# Side-chain requirements of an antibody interface with a bacterial DUF3144 protein

The antibody Fv covered a largely helical surface of a bacterial DUF3144 domain-containing protein, where acidic side chains lay among aromatic and aliphatic ones. All structures and binding effects described here were computed, and none was measured experimentally.

Target sequence: MTHDDRDNETWLLDATDEIVSAKAEIGFAAMTSIQRVTYCLWVADYGMRNAGDLTTAIDLFASFMRDGHVAAKEAGLPHSAHMFSLSIADLEARYLGLFDGVVNEIRAV

Starting design: VH: QVQLVQSGAEVKKPGASVKVSCKASGYTRRVLGINWVRQAPGQGLEWMGEIIIPSSFTYYDEKFQGRVTMTRDTSISTAYMELSRLRSDDTAVYYCARQIFTYNGFTDYWGQGTTVTVSS VL: DIQMTQSPSFLSASVGDRVTITCRASQSISNRLAWYQQKPEKAPKRLIYKASNLESGVPSRFSGSGSGTEFTLTISSLQPEDFATYYCQQNSGFSKTFGQGTKLEIK

Predicted starting complex, target first:
Amino acid sequence: MTHDDRDNETWLLDATDEIVSAKAEIGFAAMTSIQRVTYCLWVADYGMRNAGDLTTAIDLFASFMRDGHVAAKEAGLPHSAHMFSLSIADLEARYLGLFDGVVNEIRAV
Amino acid sequence: QVQLVQSGAEVKKPGASVKVSCKASGYTRRVLGINWVRQAPGQGLEWMGEIIIPSSFTYYDEKFQGRVTMTRDTSISTAYMELSRLRSDDTAVYYCARQIFTYNGFTDYWGQGTTVTVSS
Amino acid sequence: DIQMTQSPSFLSASVGDRVTITCRASQSISNRLAWYQQKPEKAPKRLIYKASNLESGVPSRFSGSGSGTEFTLTISSLQPEDFATYYCQQNSGFSKTFGQGTKLEIK
């Protein structure tokens, strides 16, 4: 079978390597909606896992919440859209609990 | 069990370069950011920089701009710090470090340190 | 770059004393400050993040306070194992600057 057995954390890191290359080559706006939401998710994941809040995520990509929400809606991804609609404080409190649902949703596309 | 394991001690001559490796195992493979910090004998901690993504998201302290290069090889979960044009005042212990926030709380992880001695 | 200045540089105190170490930032860093403990021949260990939050496993005698430009690490009742050098570190952006350190010796 060709099923991908990677845990969600590993999958996201691998996907991000490819997406960063695309972003450097064609720019964020020209990426697909799936690529854009995945990049914004990685920005949130980096901030939360490295800093314990979203301060560094904002420094890395200031519009990640807005752009993530737009991309998630364009891609028809309701769990992702919900996550990116939260306030910074609510996302900081809930991110680790939302992570798997959002990644599973993206991976299913 | 999370570990950061660094390469062994180095003795270099002035003008040479040194490349220190930092291999992550266990849970730390999930997060990209690796910080490099050095400490000269009897001195305080100096942050050198952080590598997240080599071409786009790598940040160096001003003191090391032009002499430091941080890279990574994700296939072997290893980060590298290379310092060029070495001087005797680059003699120090070099640490790699990262921090991670999980359900079990916020924890930092440090490598064991790599001693680099620059002498003629 | 944001400069971090610690005081005092050296502190000598007895077991049971309350000790205070101060860190000042050259510009506001909000609450983006960590405190580290380093014992001889060991890597540093983070004690406090975001000015006042204790790391898991850090004894409750350690506390941090402050915001903006002035921050304080307090040890309420000094223990023999608290002999170490203490560093503050700002992390309000991608640059992460350490203070020069405070060496704490037990009398």

Binder residues carry the prefix H: (heavy chain) or L: (light chain), and target residues have none. Numbering is sequential along each chain. Each mutant was made from, and compared with, the running best, initially the starting design.

## 1. H:I53F

H:I53F left predicted binding about the same. Isoleucine and phenylalanine alike only grazed W42 from this CDR-H2 position, and the starting design was kept.

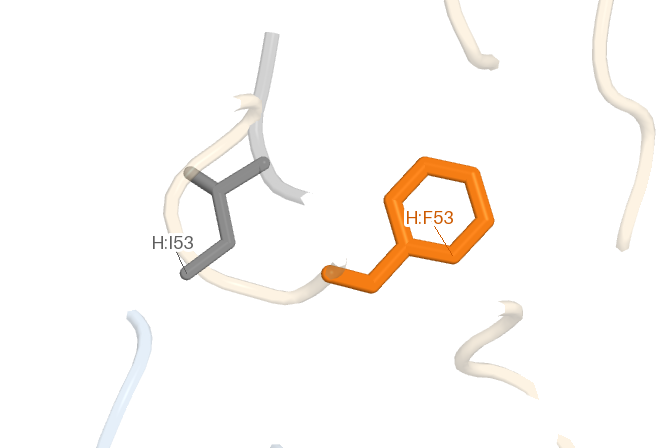
H:I53F, with the old binder overlaid on the new pose and no target residue near enough to draw (close-ups show old side chains gray, new ones orange and target residues blue). These views use one predicted model apiece and draw its polar contacts as dashes; only those that persist from model to model count as bonds in the text.

## 2. H:R30G/H:I100V

With H:R30G/H:I100V, predicted binding was essentially unchanged. Glycine gave up most of the CDR-H1 contact with E9, while valine in CDR-H3 remained marginal to R49. H:I53 gained contact with T16, and H:F101 lost its backbone hydrogen bond to R49. Neither substitution was kept.

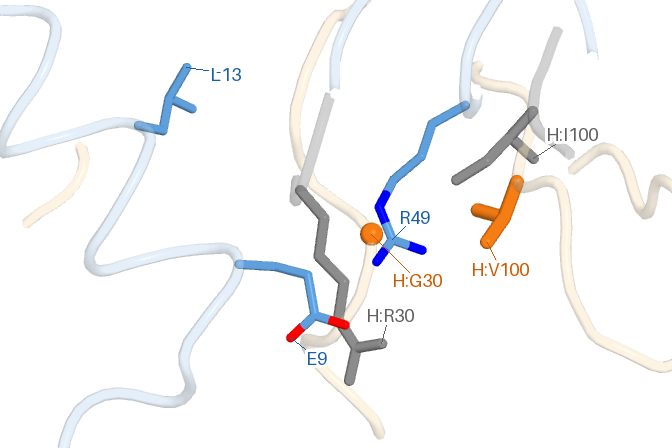
H:R30G/H:I100V with target E9, L13 and R49.

## 3. H:R30W

H:R30W made little difference to predicted binding and was set aside. Arginine had rested against E9, whereas tryptophan found no lasting partner, suggesting that this contact contributed little.

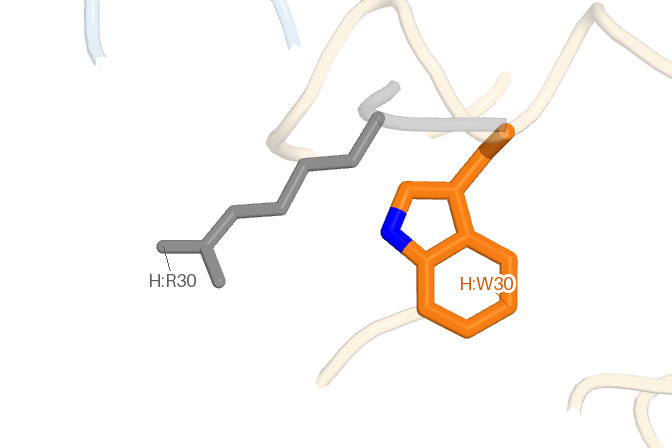
H:R30W, with the old binder overlaid on the new pose and no target residue within drawing range.

## 4. H:L32R

H:L32R was predicted to strengthen binding greatly and became the running best. Leucine in CDR-H1 had contacted L13. Arginine instead formed salt bridges with E9 and D45 and lay against Y46 and R49, while H:R30 gained a bridge to D7. A polar partner for these carboxylates apparently outweighed any repulsion from nearby R49.

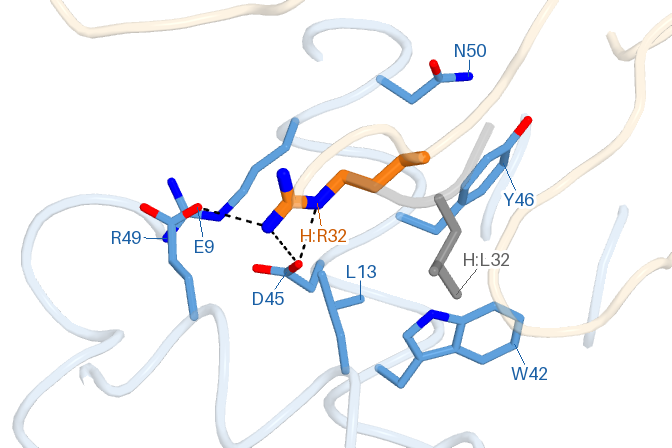
H:L32R among target E9, L13, D45, Y46 and R49.

## 5. H:F101Q

Predicted binding was far weaker with H:F101Q, so phenylalanine stayed. Glutamine preserved this CDR-H3 position's backbone hydrogen bond to R49 and its contacts with R49 and G52, but lost M48 and L96. Neighbouring H:Y103 lost its bond to the G97 backbone, and H:F106 its contact with N50. The ring probably both covered a hydrophobic patch and steadied the loop.

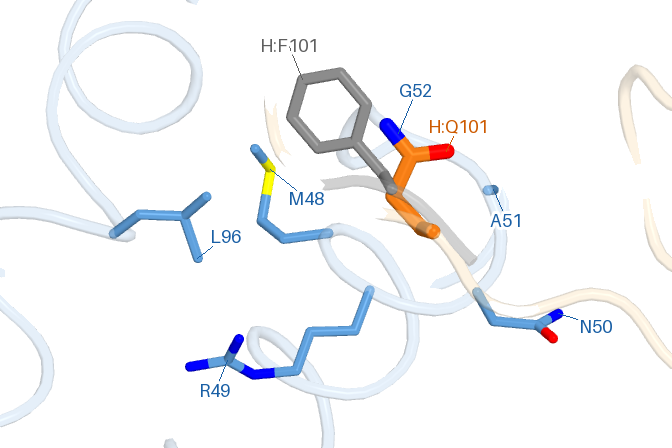
H:F101Q beside target M48, R49, G52 and L96.

## 6. H:F57W

H:F57W had no appreciable effect on predicted binding and was not retained. Phenylalanine in CDR-H2 touched L60, and tryptophan also reached Y39 and W42, so broader aromatic contact brought no evident benefit.

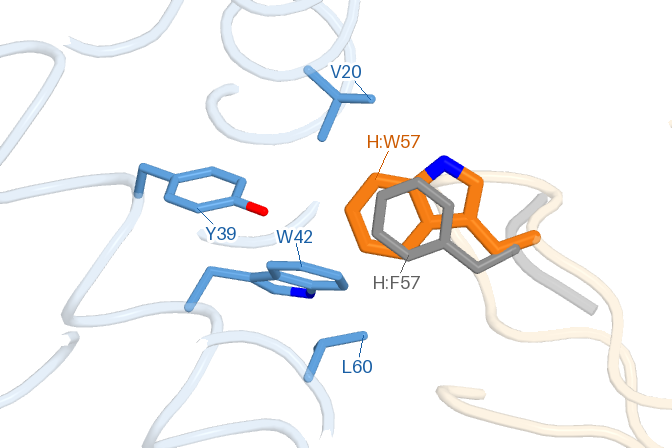
H:F57W with target Y39, W42 and L60.

## 7. H:R32N

After H:R32N, predicted binding stayed level. Asparagine replaced the salt bridges with hydrogen bonds to W42 and D45 and still touched Y46, while H:R30 shifted from D7 and E9 to D14. Suitable polar contacts thus seemed able to stand in for positive charge, although arginine was kept.

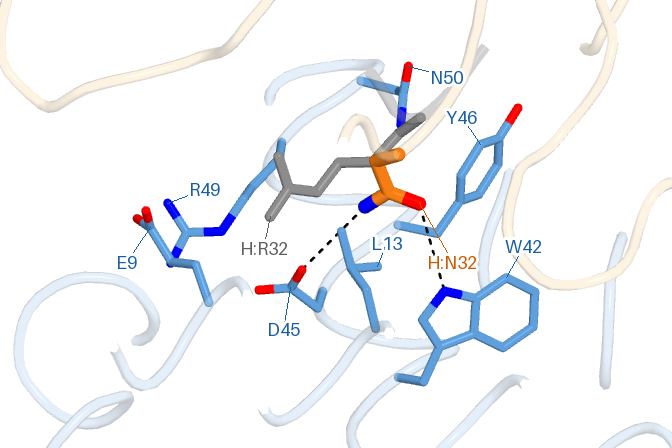
H:R32N among target E9, W42, D45 and Y46.

## 8. L:G93R

L:G93R was predicted to be roughly neutral and was not carried forward. Glycine in CDR-L3 had skimmed T56 and D59, and arginine merely brushed D59 despite its complementary charge. Meanwhile, L:R32 moved its salt bridge from D53 to D59.

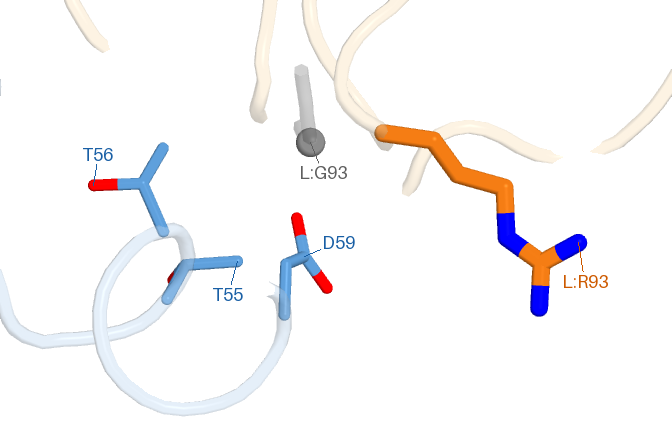
L:G93R near target T55, T56 and D59.

## 9. H:Q99W/L:K50N

The modelled interface deteriorated with H:Q99W/L:K50N, and the pair was dropped. Hydrogen bonds from H:Q99 in CDR-H3 to the N50 backbone and from L:K50 in CDR-L2 to the G52 backbone disappeared, as did that from L:R32 to T55. Neither replacement made firm contact, and either could have caused the decline.

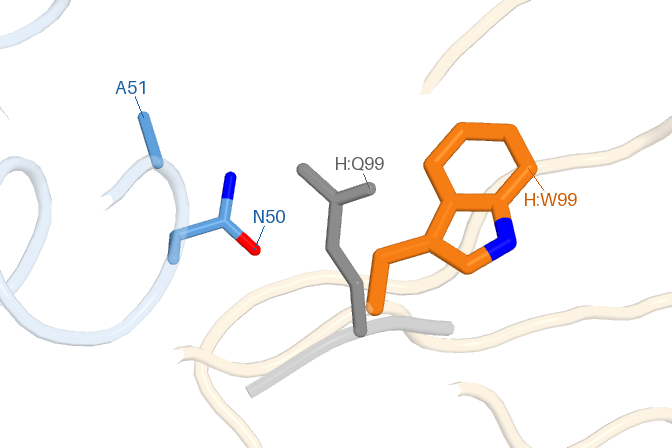
H:Q99W beside target N50 and A51.

## 10. H:R30N/H:P54W

H:R30N/H:P54W was predicted to weaken binding sharply and was discarded. H:R30 had paired with D7 and E9, and H:P54 in CDR-H2 had nestled against T16, D17 and W42. The mutant could not be placed reliably, leaving its contacts unknown. Crowding by tryptophan was plausible, but that substitution was not tested alone.

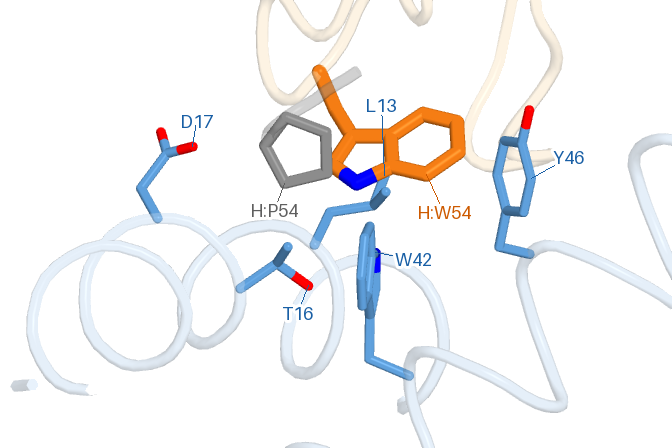
H:P54W with target T16, D17 and W42.

## 11. H:Y59K

Predicted binding was weaker with H:Y59K, which was rejected. The CDR-H2 tyrosine had only grazed L60, and lysine made no stable contact. Although H:I52 gained L60, L:F94 lost Y46, T56 and D59, suggesting that tyrosine helped position the light-chain loop.

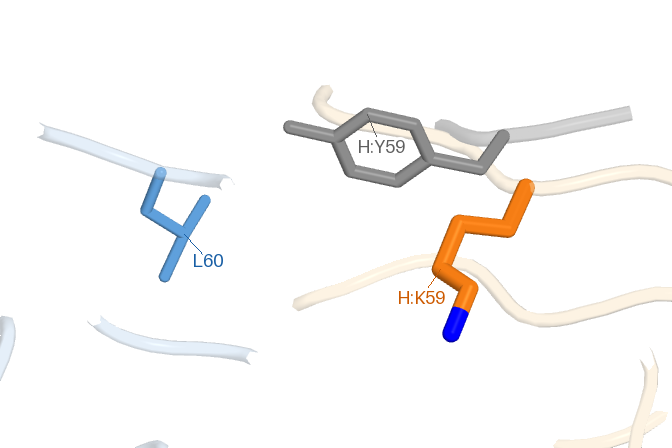
H:Y59K near target L60.

## 12. H:R32H

H:R32H was predicted to weaken binding, so arginine remained. Histidine lost the salt bridges but hydrogen-bonded to W42 and D45, as the tolerated asparagine had, so these contacts did not explain the decline. Changes elsewhere, including loss of the bond from H:E50 to N50, may have contributed.

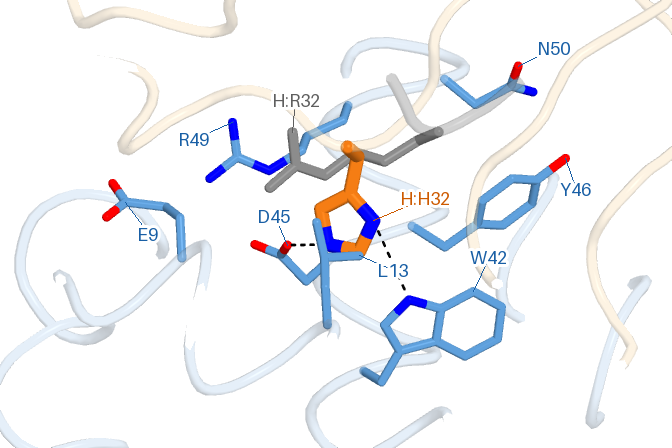
H:R32H among target E9, W42, D45 and R49.

## 13. L:G93L

The modelled interface improved with L:G93L, which became the running best. Where glycine had made only glancing contact, leucine settled against Y46, D59 and L60, and its backbone hydrogen-bonded to D59. H:F57 also gained V20. L:R32 switched to D59, but had done so without benefit in mutant 8, making leucine's own, largely nonpolar fit the likelier explanation.

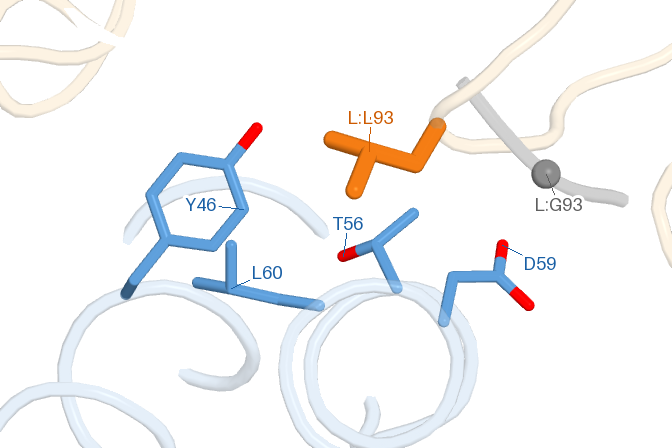
L:G93L with target Y46, D59 and L60, the old binder overlaid on the new pose.

## 14. H:R30T

H:R30T scarcely altered predicted binding and was not adopted. Threonine surrendered the salt bridges to D7 and E9 and only brushed E9, again suggesting that this arginine was dispensable.

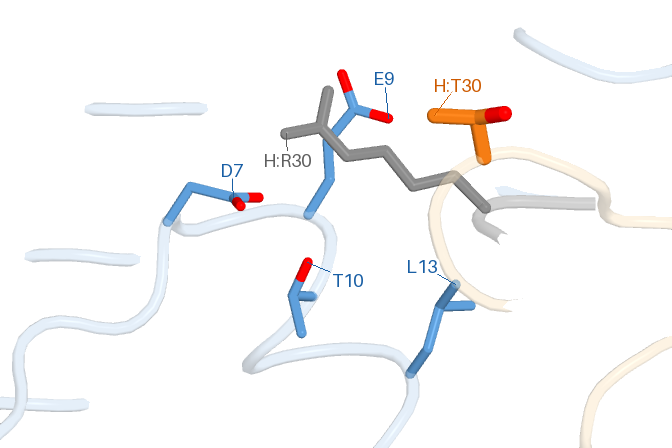
H:R30T near target D7, E9 and L13.

## 15. L:R32L

With L:R32L, predicted binding was much weaker, and the running best stood. Leucine in CDR-L1 maintained contact with T55 but could not form the salt bridge to D59. L:L93 also lost its backbone bond to D59, and H:F57 its contact with V20. This charge pair, unlike those of H:R30, appeared important.

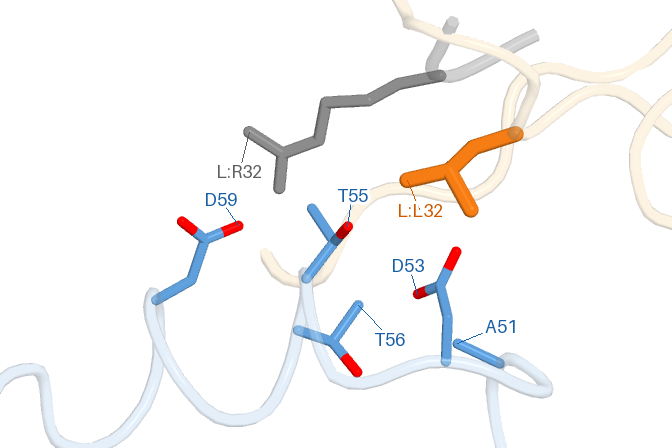
L:R32L beside target D53, T55 and D59.

## 16. L:K50D/L:S92D

The modelled interface deteriorated severely with L:K50D/L:S92D, which was discarded. L:K50 had touched D53 and bridged to E92, while L:S92 in CDR-L3 lay at the fringe of T56 and D59. No dependable pose emerged. Repulsion from this acidic surface was a reasonable inference, though the substitutions' effects could not be separated.

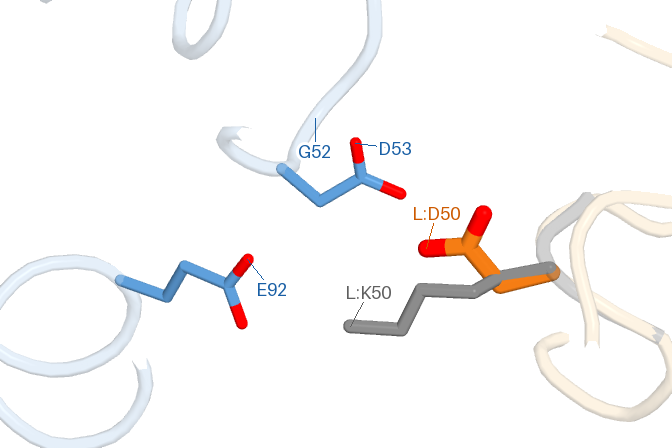
L:K50D with target G52, D53 and E92, the mutant overlaid on the earlier design's pose.

## 17. H:S56G/H:F57E

Predicted binding was stronger with H:S56G/H:F57E, the new running best. Neither serine nor glycine engaged the target steadily, and glutamate kept V20 while losing W42 and L60. Elsewhere, H:R32 gained packing against E9 and W42, and the H:G33 backbone bonded to N50, while H:P54 lost D17 and H:S55 lost W42. The changes in CDR-H2 may have let CDR-H1 seat more closely, but neither substitution could be credited alone.

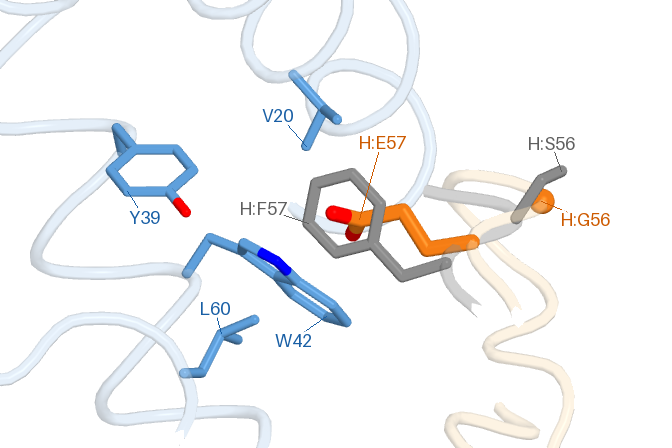
H:S56G/H:F57E with target V20, W42 and L60.

## 18. H:P54V/L:N91Y

H:P54V/L:N91Y was predicted to weaken binding greatly and was not kept. Valine preserved proline's contacts with T16 and W42. In CDR-L3, tyrosine hydrogen-bonded to D53, whereas asparagine had skimmed A51, T55 and T56. These local contacts did not explain the loss, although H:R32 losing W42 and N50, and H:R30 losing L13, suggested a wider disturbance.

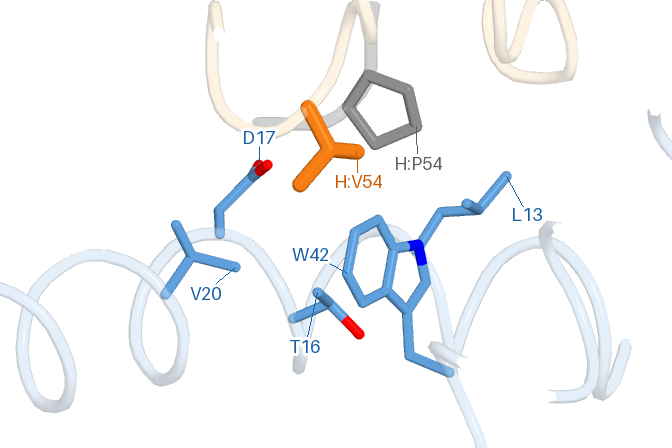
H:P54V beside target T16, D17 and W42.

## The resulting design

The best design overall combined H:L32R, L:G93L and H:S56G/H:F57E. Its interface was modelled with confidence, and its predicted binding was far stronger than that of the starting design.

Final design: VH: QVQLVQSGAEVKKPGASVKVSCKASGYTRRVRGINWVRQAPGQGLEWMGEIIIPSGETYYDEKFQGRVTMTRDTSISTAYMELSRLRSDDTAVYYCARQIFTYNGFTDYWGQGTTVTVSS VL: DIQMTQSPSFLSASVGDRVTITCRASQSISNRLAWYQQKPEKAPKRLIYKASNLESGVPSRFSGSGSGTEFTLTISSLQPEDFATYYCQQNSLFSKTFGQGTKLEIK

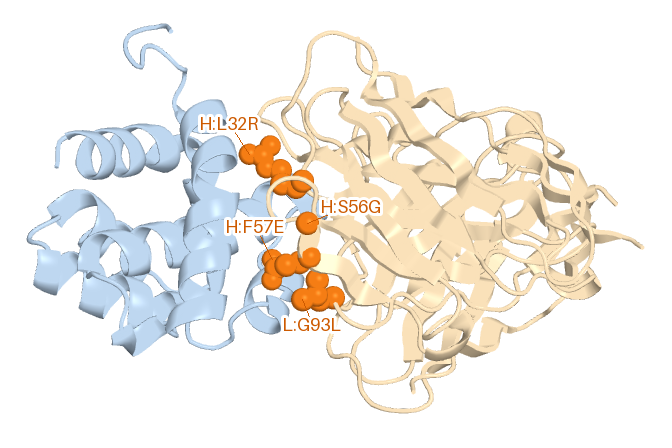
The final complex, with the target pale blue, the binder pale orange and side chains that differ from the start as orange spheres.

The predictions favored a well-fitted polar residue at H:32 facing D45, with arginine and asparagine performing similarly and better than leucine or histidine. They also favored hydrophobic side chains at H:101 (phenylalanine against M48 and L96) and L:93 (leucine against Y46 and L60), and a positive charge at L:32 opposite D59. H:G56 and H:E57 were preferred as a pair, and H:Y59 seemed to offer indirect support. By contrast, H:30 tolerated varied side chains, and extra aromatic bulk at H:53 or H:57 added nothing evident.

The changes to avoid, on these predictions, were replacing the H:F101 ring with a polar group, removing the L:R32 charge and introducing aspartates together at L:50 and L:92. The paired substitutions also argued for preserving H:P54, H:Q99, L:K50 and L:N91, although their individual contributions remained unresolved.